# Substitutions in a minibinder against ribosomal protein bL21

The target is bL21, a protein of the bacterial large ribosomal subunit. Its site consists mostly of strands and loops, with hydrophobic side chains among polar and charged ones. The binder, an 88-residue miniprotein, faces it with helices 1 and 3.

Target sequence: MEAVIATGGKQYRVAPGQVIKVERLGQTKGTAVEFRDVLLVTQDGQVTLEPKALKSAKVTGEVVEEKKGAKVLVVKFKRRKNYRRKRGHRQILTAVRITKIEV

Starting binder: SRDEREIERLLREARRLIARGNKLFKRIAREGDLSRRERERMRREFARGLERLEELLREMEARGADEDKRKFVTRAKIFFQMMIEELQ

The two are predicted to dock like this:
Amino acid sequence: MEAVIATGGKQYRVAPGQVIKVERLGQTKGTAVEFRDVLLVTQDGQVTLEPKALKSAKVTGEVVEEKKGAKVLVVKFKRRKNYRRKRGHRQILTAVRITKIEV
Amino acid sequence: SRDEREIERLLREARRLIARGNKLFKRIAREGDLSRRERERMRREFARGLERLEELLREMEARGADEDKRKFVTRAKIFFQMMIEELQ
């Protein structure tokens, strides 16, 4: 059984036991999280994608860690405080272990 | 109205494409040793279906299809895109 969920402007194909890395959730390790924007579910060679059938669907997971995923190369010694005040682009990703898909 | 009838026709075509996609998905799930040539043939079929689903969605939008109908076709596109990636 797999699902596709939407979160943080991206889509993830998930199954129980899988770890996905999503946009920062701001949750500590061990916190249960739910993803309610379920776009489709697949099981036994069947896809479910009717909105009415997925209205109550949710995907549950547990936060495993939060880590830096972005490649922002900070060029050290370049400089002055003003120079870098708005150029920092750090993407922090939350690793979530998928525990349950409910339809 | 004529637009409502056309939207229903477009939805029927989308359902037909989804049914065909499901048939291919079942074959992929059962047959773990598809040849490279067979995988590419199926991938192209999903790619053409995705293009058609995009056309259907644009026509439905132009005719004022409601959000549920547009979401349904959008989810079909996601399924087809997922299968295209699976078959690369």

All structures here are computed, and every outcome is a prediction drawn from them rather than a measurement. Each mutant makes one substitution in the baseline, the best binder so far, and replaces it only by coming out ahead.

## M82Y

Q: What does M82Y do in helix 3?

A: It brings a predicted loss. Methionine rests against target R13. Tyrosine keeps that contact and hydrogen-bonds to target E2 and T42, but binder E86 now lies near the like-charged E2, and binder R75 leaves target P51. These costs may outweigh the new bonds.

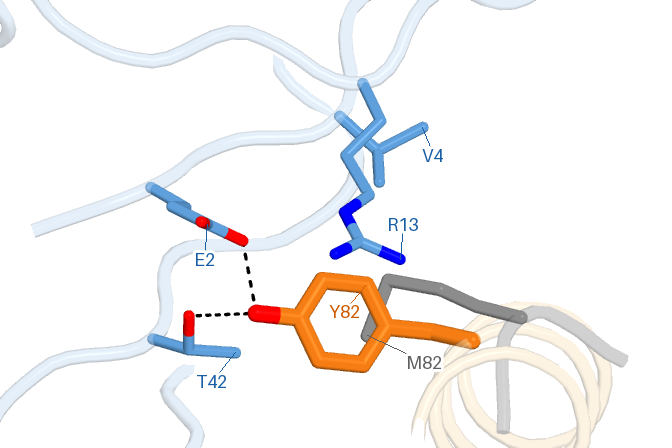
M82Y near target E2, V4, R13 and T42, with the old side chain gray, the new one orange and target residues blue. Each close-up shows one of several predicted models, with close polar atoms joined by dashes; the text counts only contacts that most of the models share.

## M82F

Q: How does M82F, a ring without the hydroxyl, fare?

A: It comes out behind in the prediction. Phenylalanine lies against target R13 just as methionine does, so the contacts offer no explanation. A rigid ring may fit less well than a flexible chain.

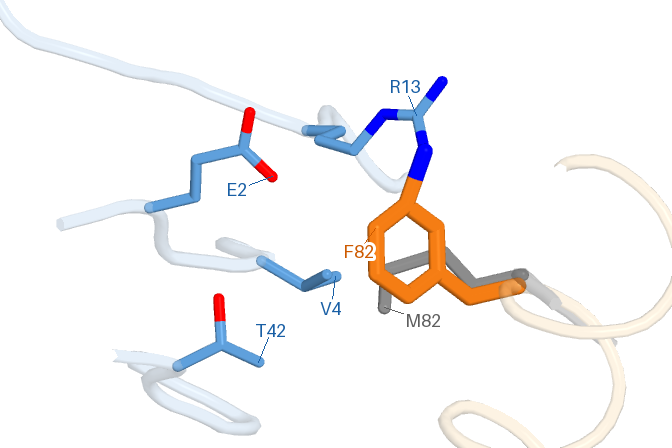
M82F with target E2, V4, R13 and T42.

## R75Y

Q: What follows from R75Y in helix 3?

A: A large predicted loss follows. Arginine lies across target L39, L49 and P51, while tyrosine keeps both leucines and trades P51 for L54. With so much contact retained, the lost charge or flexibility may be responsible.

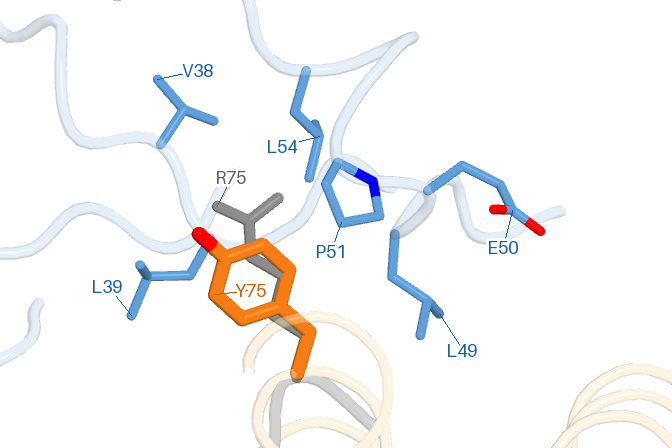
R75Y among target V38, L39, L49, E50, P51 and L54.

## F79L

Q: How does F79L affect helix 3's fit?

A: It is predicted to be very harmful. Both side chains touch target V47, but binder N22 loses its hydrogen bond to that residue's backbone. The larger ring may help seat both helices.

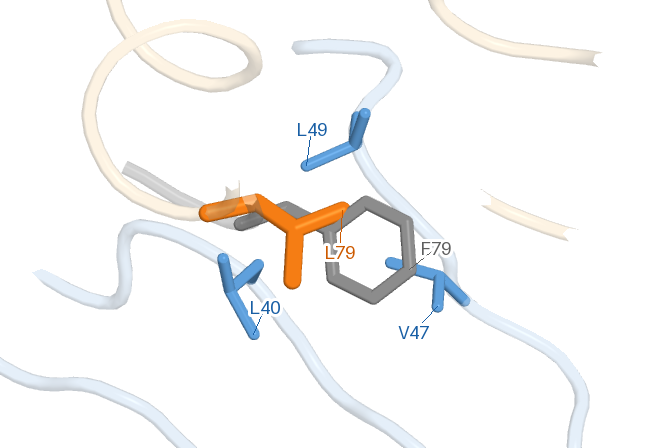
F79L beside target L40, V47 and L49.

## E86W

Q: What happens with E86W, near the end of helix 3?

A: This mutant is far less likely to bind, by the model. Glutamate forms a salt bridge with target R13, which tryptophan only grazes. Binder R75 gains contact with target L54, apparently too little to replace the charge pair.

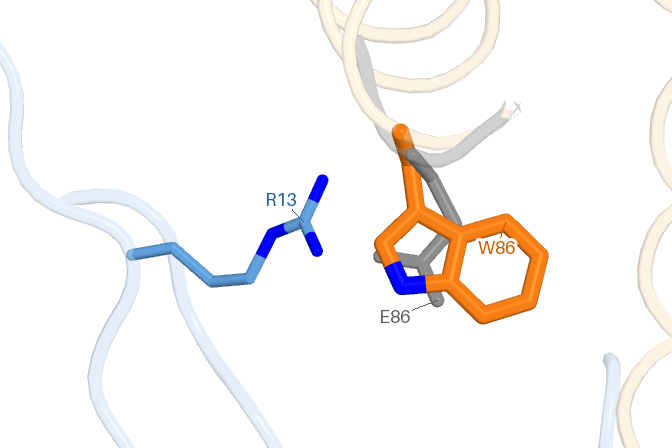
E86W next to target R13.

## M82Q

Q: Does the polar side chain of M82Q suit this position?

A: The result is a predicted loss. Glutamine keeps methionine's contact with target R13 and adds target V4. Given the ring mutants as well, the position seems to prefer a chain that is both flexible and nonpolar.

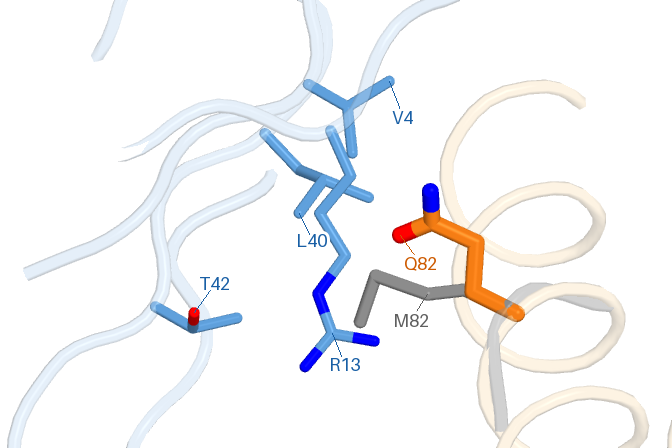
M82Q with target V4, R13, L40 and T42.

## F25L

Q: What does F25L do in helix 1?

A: It gives a predicted gain and becomes the baseline. Phenylalanine covers target T42 and G45, whereas leucine covers G45 and Q46, and binder I78 now reaches target V4. A smaller side chain may let the binder settle more snugly against this loop.

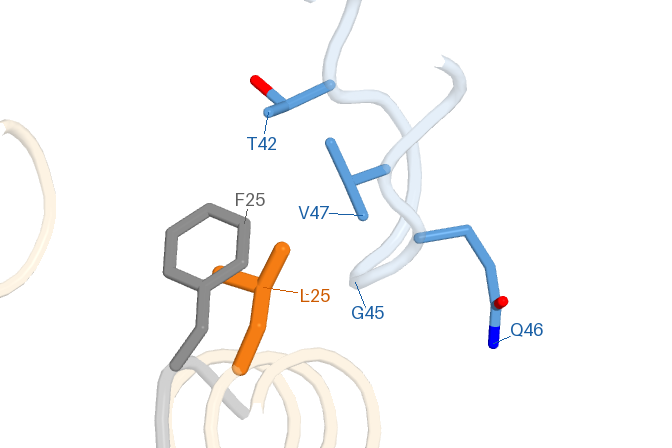
F25L near target T42, G45, Q46 and V47.

## I78T

Q: How does I78T in helix 3 compare with the baseline?

A: The prediction puts it behind. Isoleucine contacts target V4 and L40, but the shorter, more polar threonine reaches only L40. It probably leaves this hydrophobic patch partly uncovered.

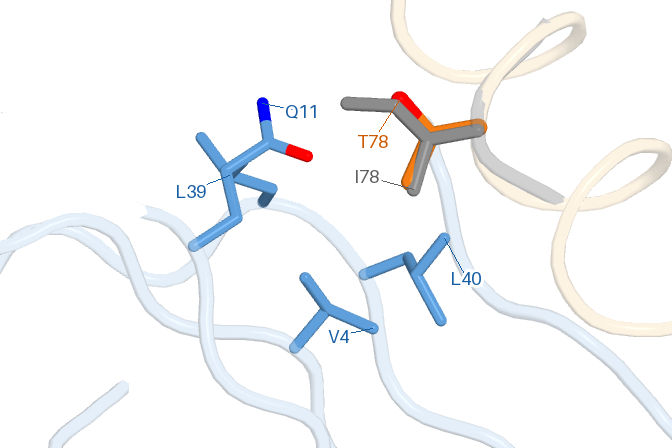
I78T with target V4, Q11, L39 and L40.

## I78N

Q: What about I78N at the same position?

A: The predicted loss is large. The model cannot place this binder reliably, so its contacts are unknown. An amide is plausibly a poor partner for target V4 and L40, which isoleucine covers.

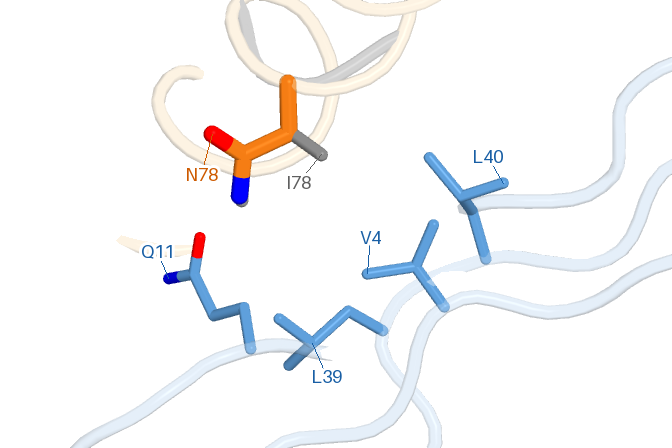
I78N overlaid on the baseline's pose, with target V4, Q11, L39 and L40.

## E86D

Q: What comes of shortening the acid with E86D?

A: The substitution is predicted to be helpful and joins F25L in the baseline. Aspartate retains the salt bridge with target R13. Binder K71 also pairs with target D37, and binder M82 meets target V4, suggesting that the shorter link seats helix 3 better.

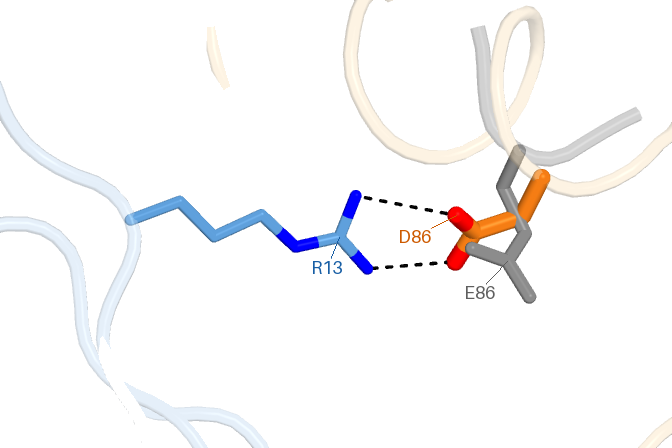
E86D next to target R13.

## L25R

Q: How does L25R fare against the target loop?

A: It comes out far behind in the prediction. Arginine exchanges leucine's contacts with target G45 and Q46 for packing and a hydrogen bond at target T42, while binder K26 moves onto G45. A long, charged side chain seems ill suited here, even with that bond.

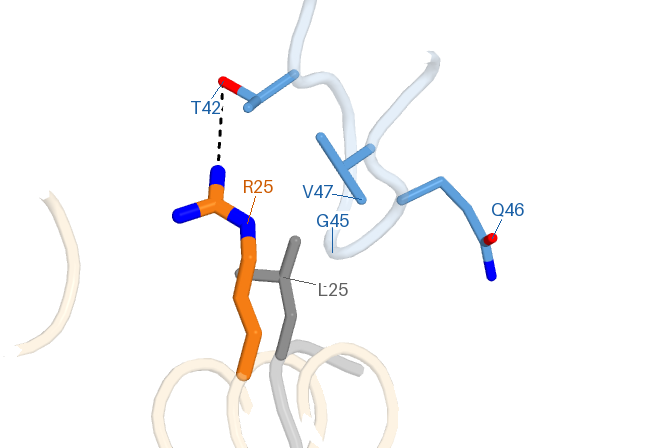
L25R near target T42, G45, Q46 and V47.

## N22Q

Q: What does lengthening the amide with N22Q do in helix 1?

A: The mutant is more likely to bind, by the model, and becomes the baseline. Asparagine hydrogen-bonds to the backbone of target V47. Glutamine keeps that bond, adds one to the G45 backbone and lies against Q46 and V47, so its extra reach probably helps. Binder R75 also shifts a backbone hydrogen bond from target L49 to V38.

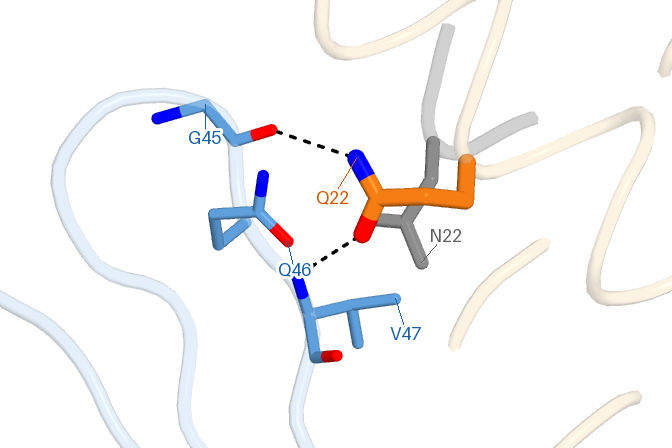
N22Q with target G45, Q46 and V47.

## K26E

Q: Does reversing a helix 1 charge with K26E matter?

A: It is predicted to be harmless, with no clear gain, so K26 stays. Lysine only brushes target G45 and Q46. Glutamate hydrogen-bonds to Q46, and binder R75 touches target L54, but a bond at the interface's edge may be worth little against water.

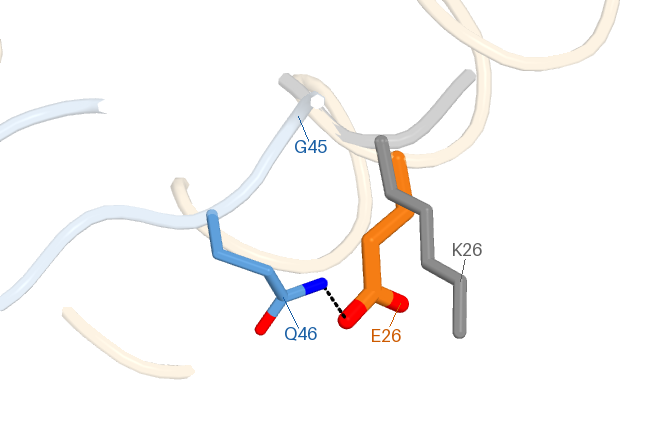
K26E beside target G45 and Q46.

## L25M

Q: How does L25M compare with leucine?

A: The prediction is essentially level, and L25 stays. Methionine adds target T42 to the G45 and Q46 contacts, while binder Q22 loses its packing against target V47. Either nonaromatic hydrophobe appears to fit.

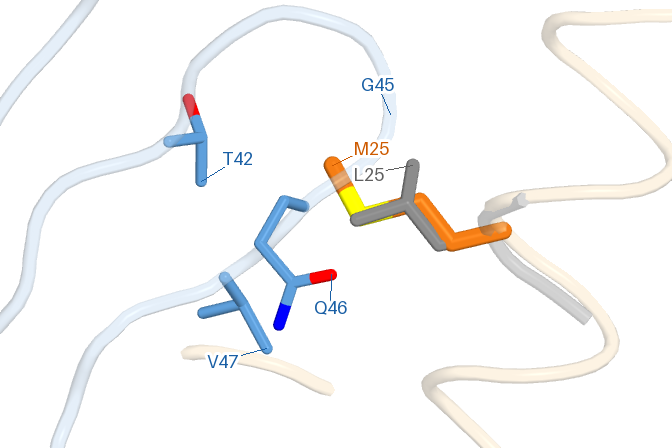
L25M near target T42, G45, Q46 and V47.

## I18Y

Q: What is the effect of I18Y in helix 1?

A: The model gives a predicted loss. Isoleucine touches target L49. Tyrosine adds packing and a backbone hydrogen bond at target V47, and binder R75 bonds to the L49 backbone. However, binder Q22, K71 and F72 lose their packing or pairing with target V47, D37 and P51, respectively. The ring may be nudging the binder out of position.

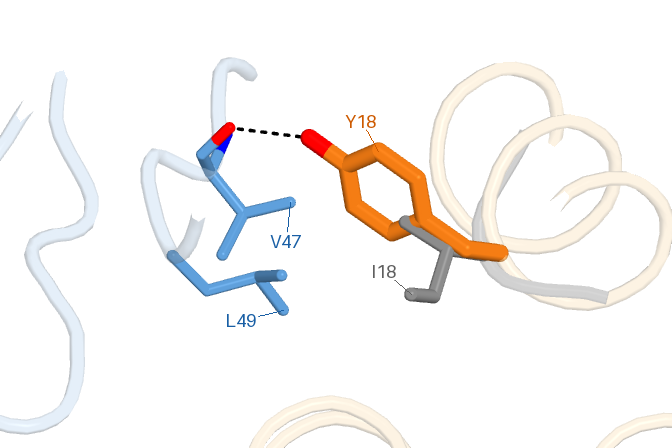
I18Y with target V47 and L49.

## D86Y

Q: What does D86Y do opposite target R13?

A: It is predicted to be harmful. Aspartate's salt bridge disappears, tyrosine finds no lasting target contact, and binder Q22 stops packing against target V47. As with tryptophan, the missing negative charge is the likely cause.

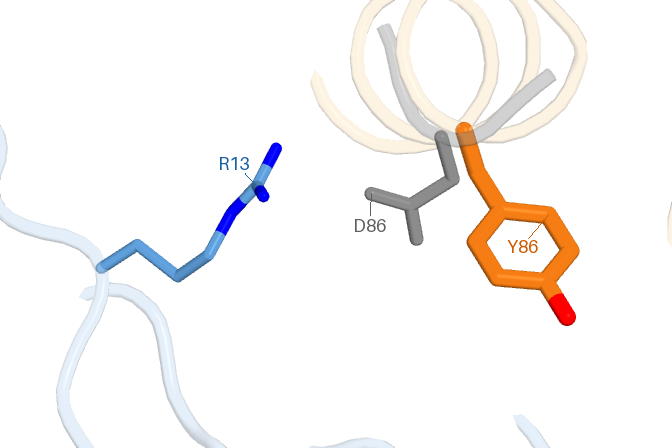
D86Y and target R13.

## R75K

Q: How does R75K, which keeps the charge, perform?

A: It draws level in the prediction, so R75 remains. Arginine hydrogen-bonds to the backbone of target V38 and L39 and lies against L39 and L49. Lysine keeps the L39 packing and bonds to the L49 backbone instead. Set beside tyrosine, this suggests that a long, flexible, positive side chain matters more than any particular bond.

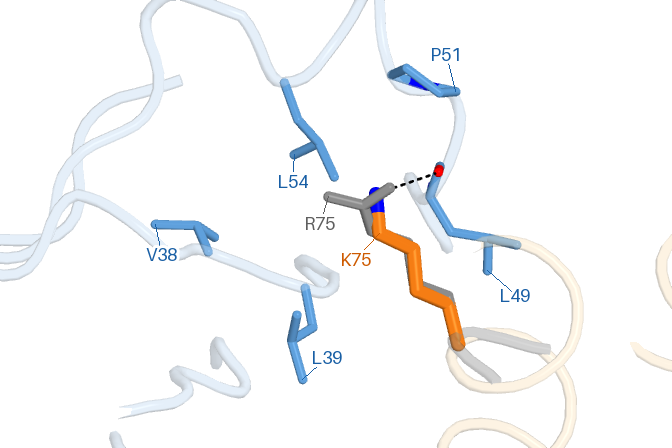
R75K among target V38, L39, L49, P51 and L54.

## K71L

Q: What changes with K71L in helix 3?

A: Predicted binding hardly moves, and K71 is kept. Lysine's salt bridge with target D37 is lost, leucine merely skims target L39, and binder R75 picks up target L54. That bridge seems to contribute little.

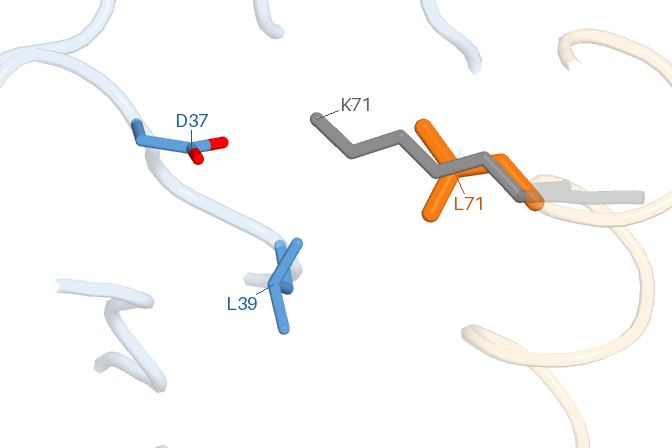
K71L beside target D37 and L39.

## F79Q

Q: How does F79Q fare in helix 3?

A: It produces a large predicted loss. Phenylalanine spans target V47 and L49, but glutamine touches only V47. Binder Q22 also loses its packing there, though binder R75 gains target L54. Together with the leucine mutant, this points to a need for a broad hydrophobic ring.

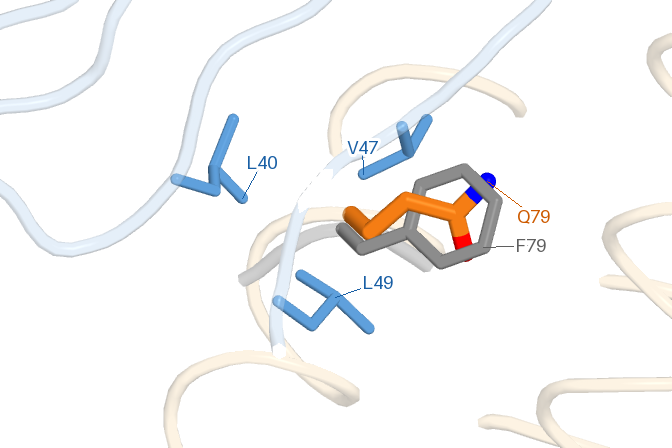
F79Q beside target L40, V47 and L49.

## The resulting binder

The best design combines F25L, E86D and N22Q. It comes out far ahead of the starting binder in the prediction, with a confidently modelled interface.

Final binder: SRDEREIERLLREARRLIARGQKLLKRIAREGDLSRRERERMRREFARGLERLEELLREMEARGADEDKRKFVTRAKIFFQMMIEDLQ

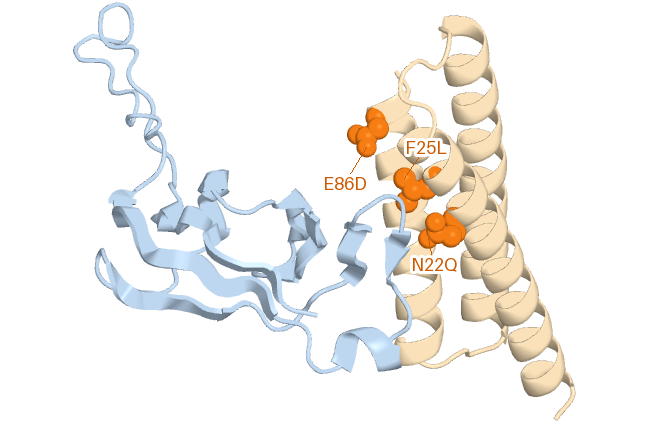
The whole final complex, with the target pale blue, the binder pale orange and the side chains that differ from the start as orange spheres.

## What bL21 wants from a binder

On helix 3, the predictions favor phenylalanine at 79 over target V47 and L49, isoleucine at 78 against target V4 and L40, and methionine at 82 beside target V4, R13 and L40. They also favor arginine or lysine at 75 near target L39, and an acid at 86, preferably aspartate, paired with target R13.

On helix 1, they favor glutamine at 22 to reach the backbone of target G45 and V47, leucine or methionine at 25, and isoleucine over tyrosine at 18. Binder positions 26 and 71 tolerate the substitutions tried. Binder F72, against target L49, E50 and P51, and binder R15, paired with target E50, also contribute contacts but remain untested.

The predictions argue against aromatic rings at binder positions 18, 25, 75, 82 and 86, polar side chains at 78, 79 and 82, leucine at 79 and arginine at 25. An added hydrogen bond alone does not ensure a predicted gain, especially when it comes at the expense of existing packing.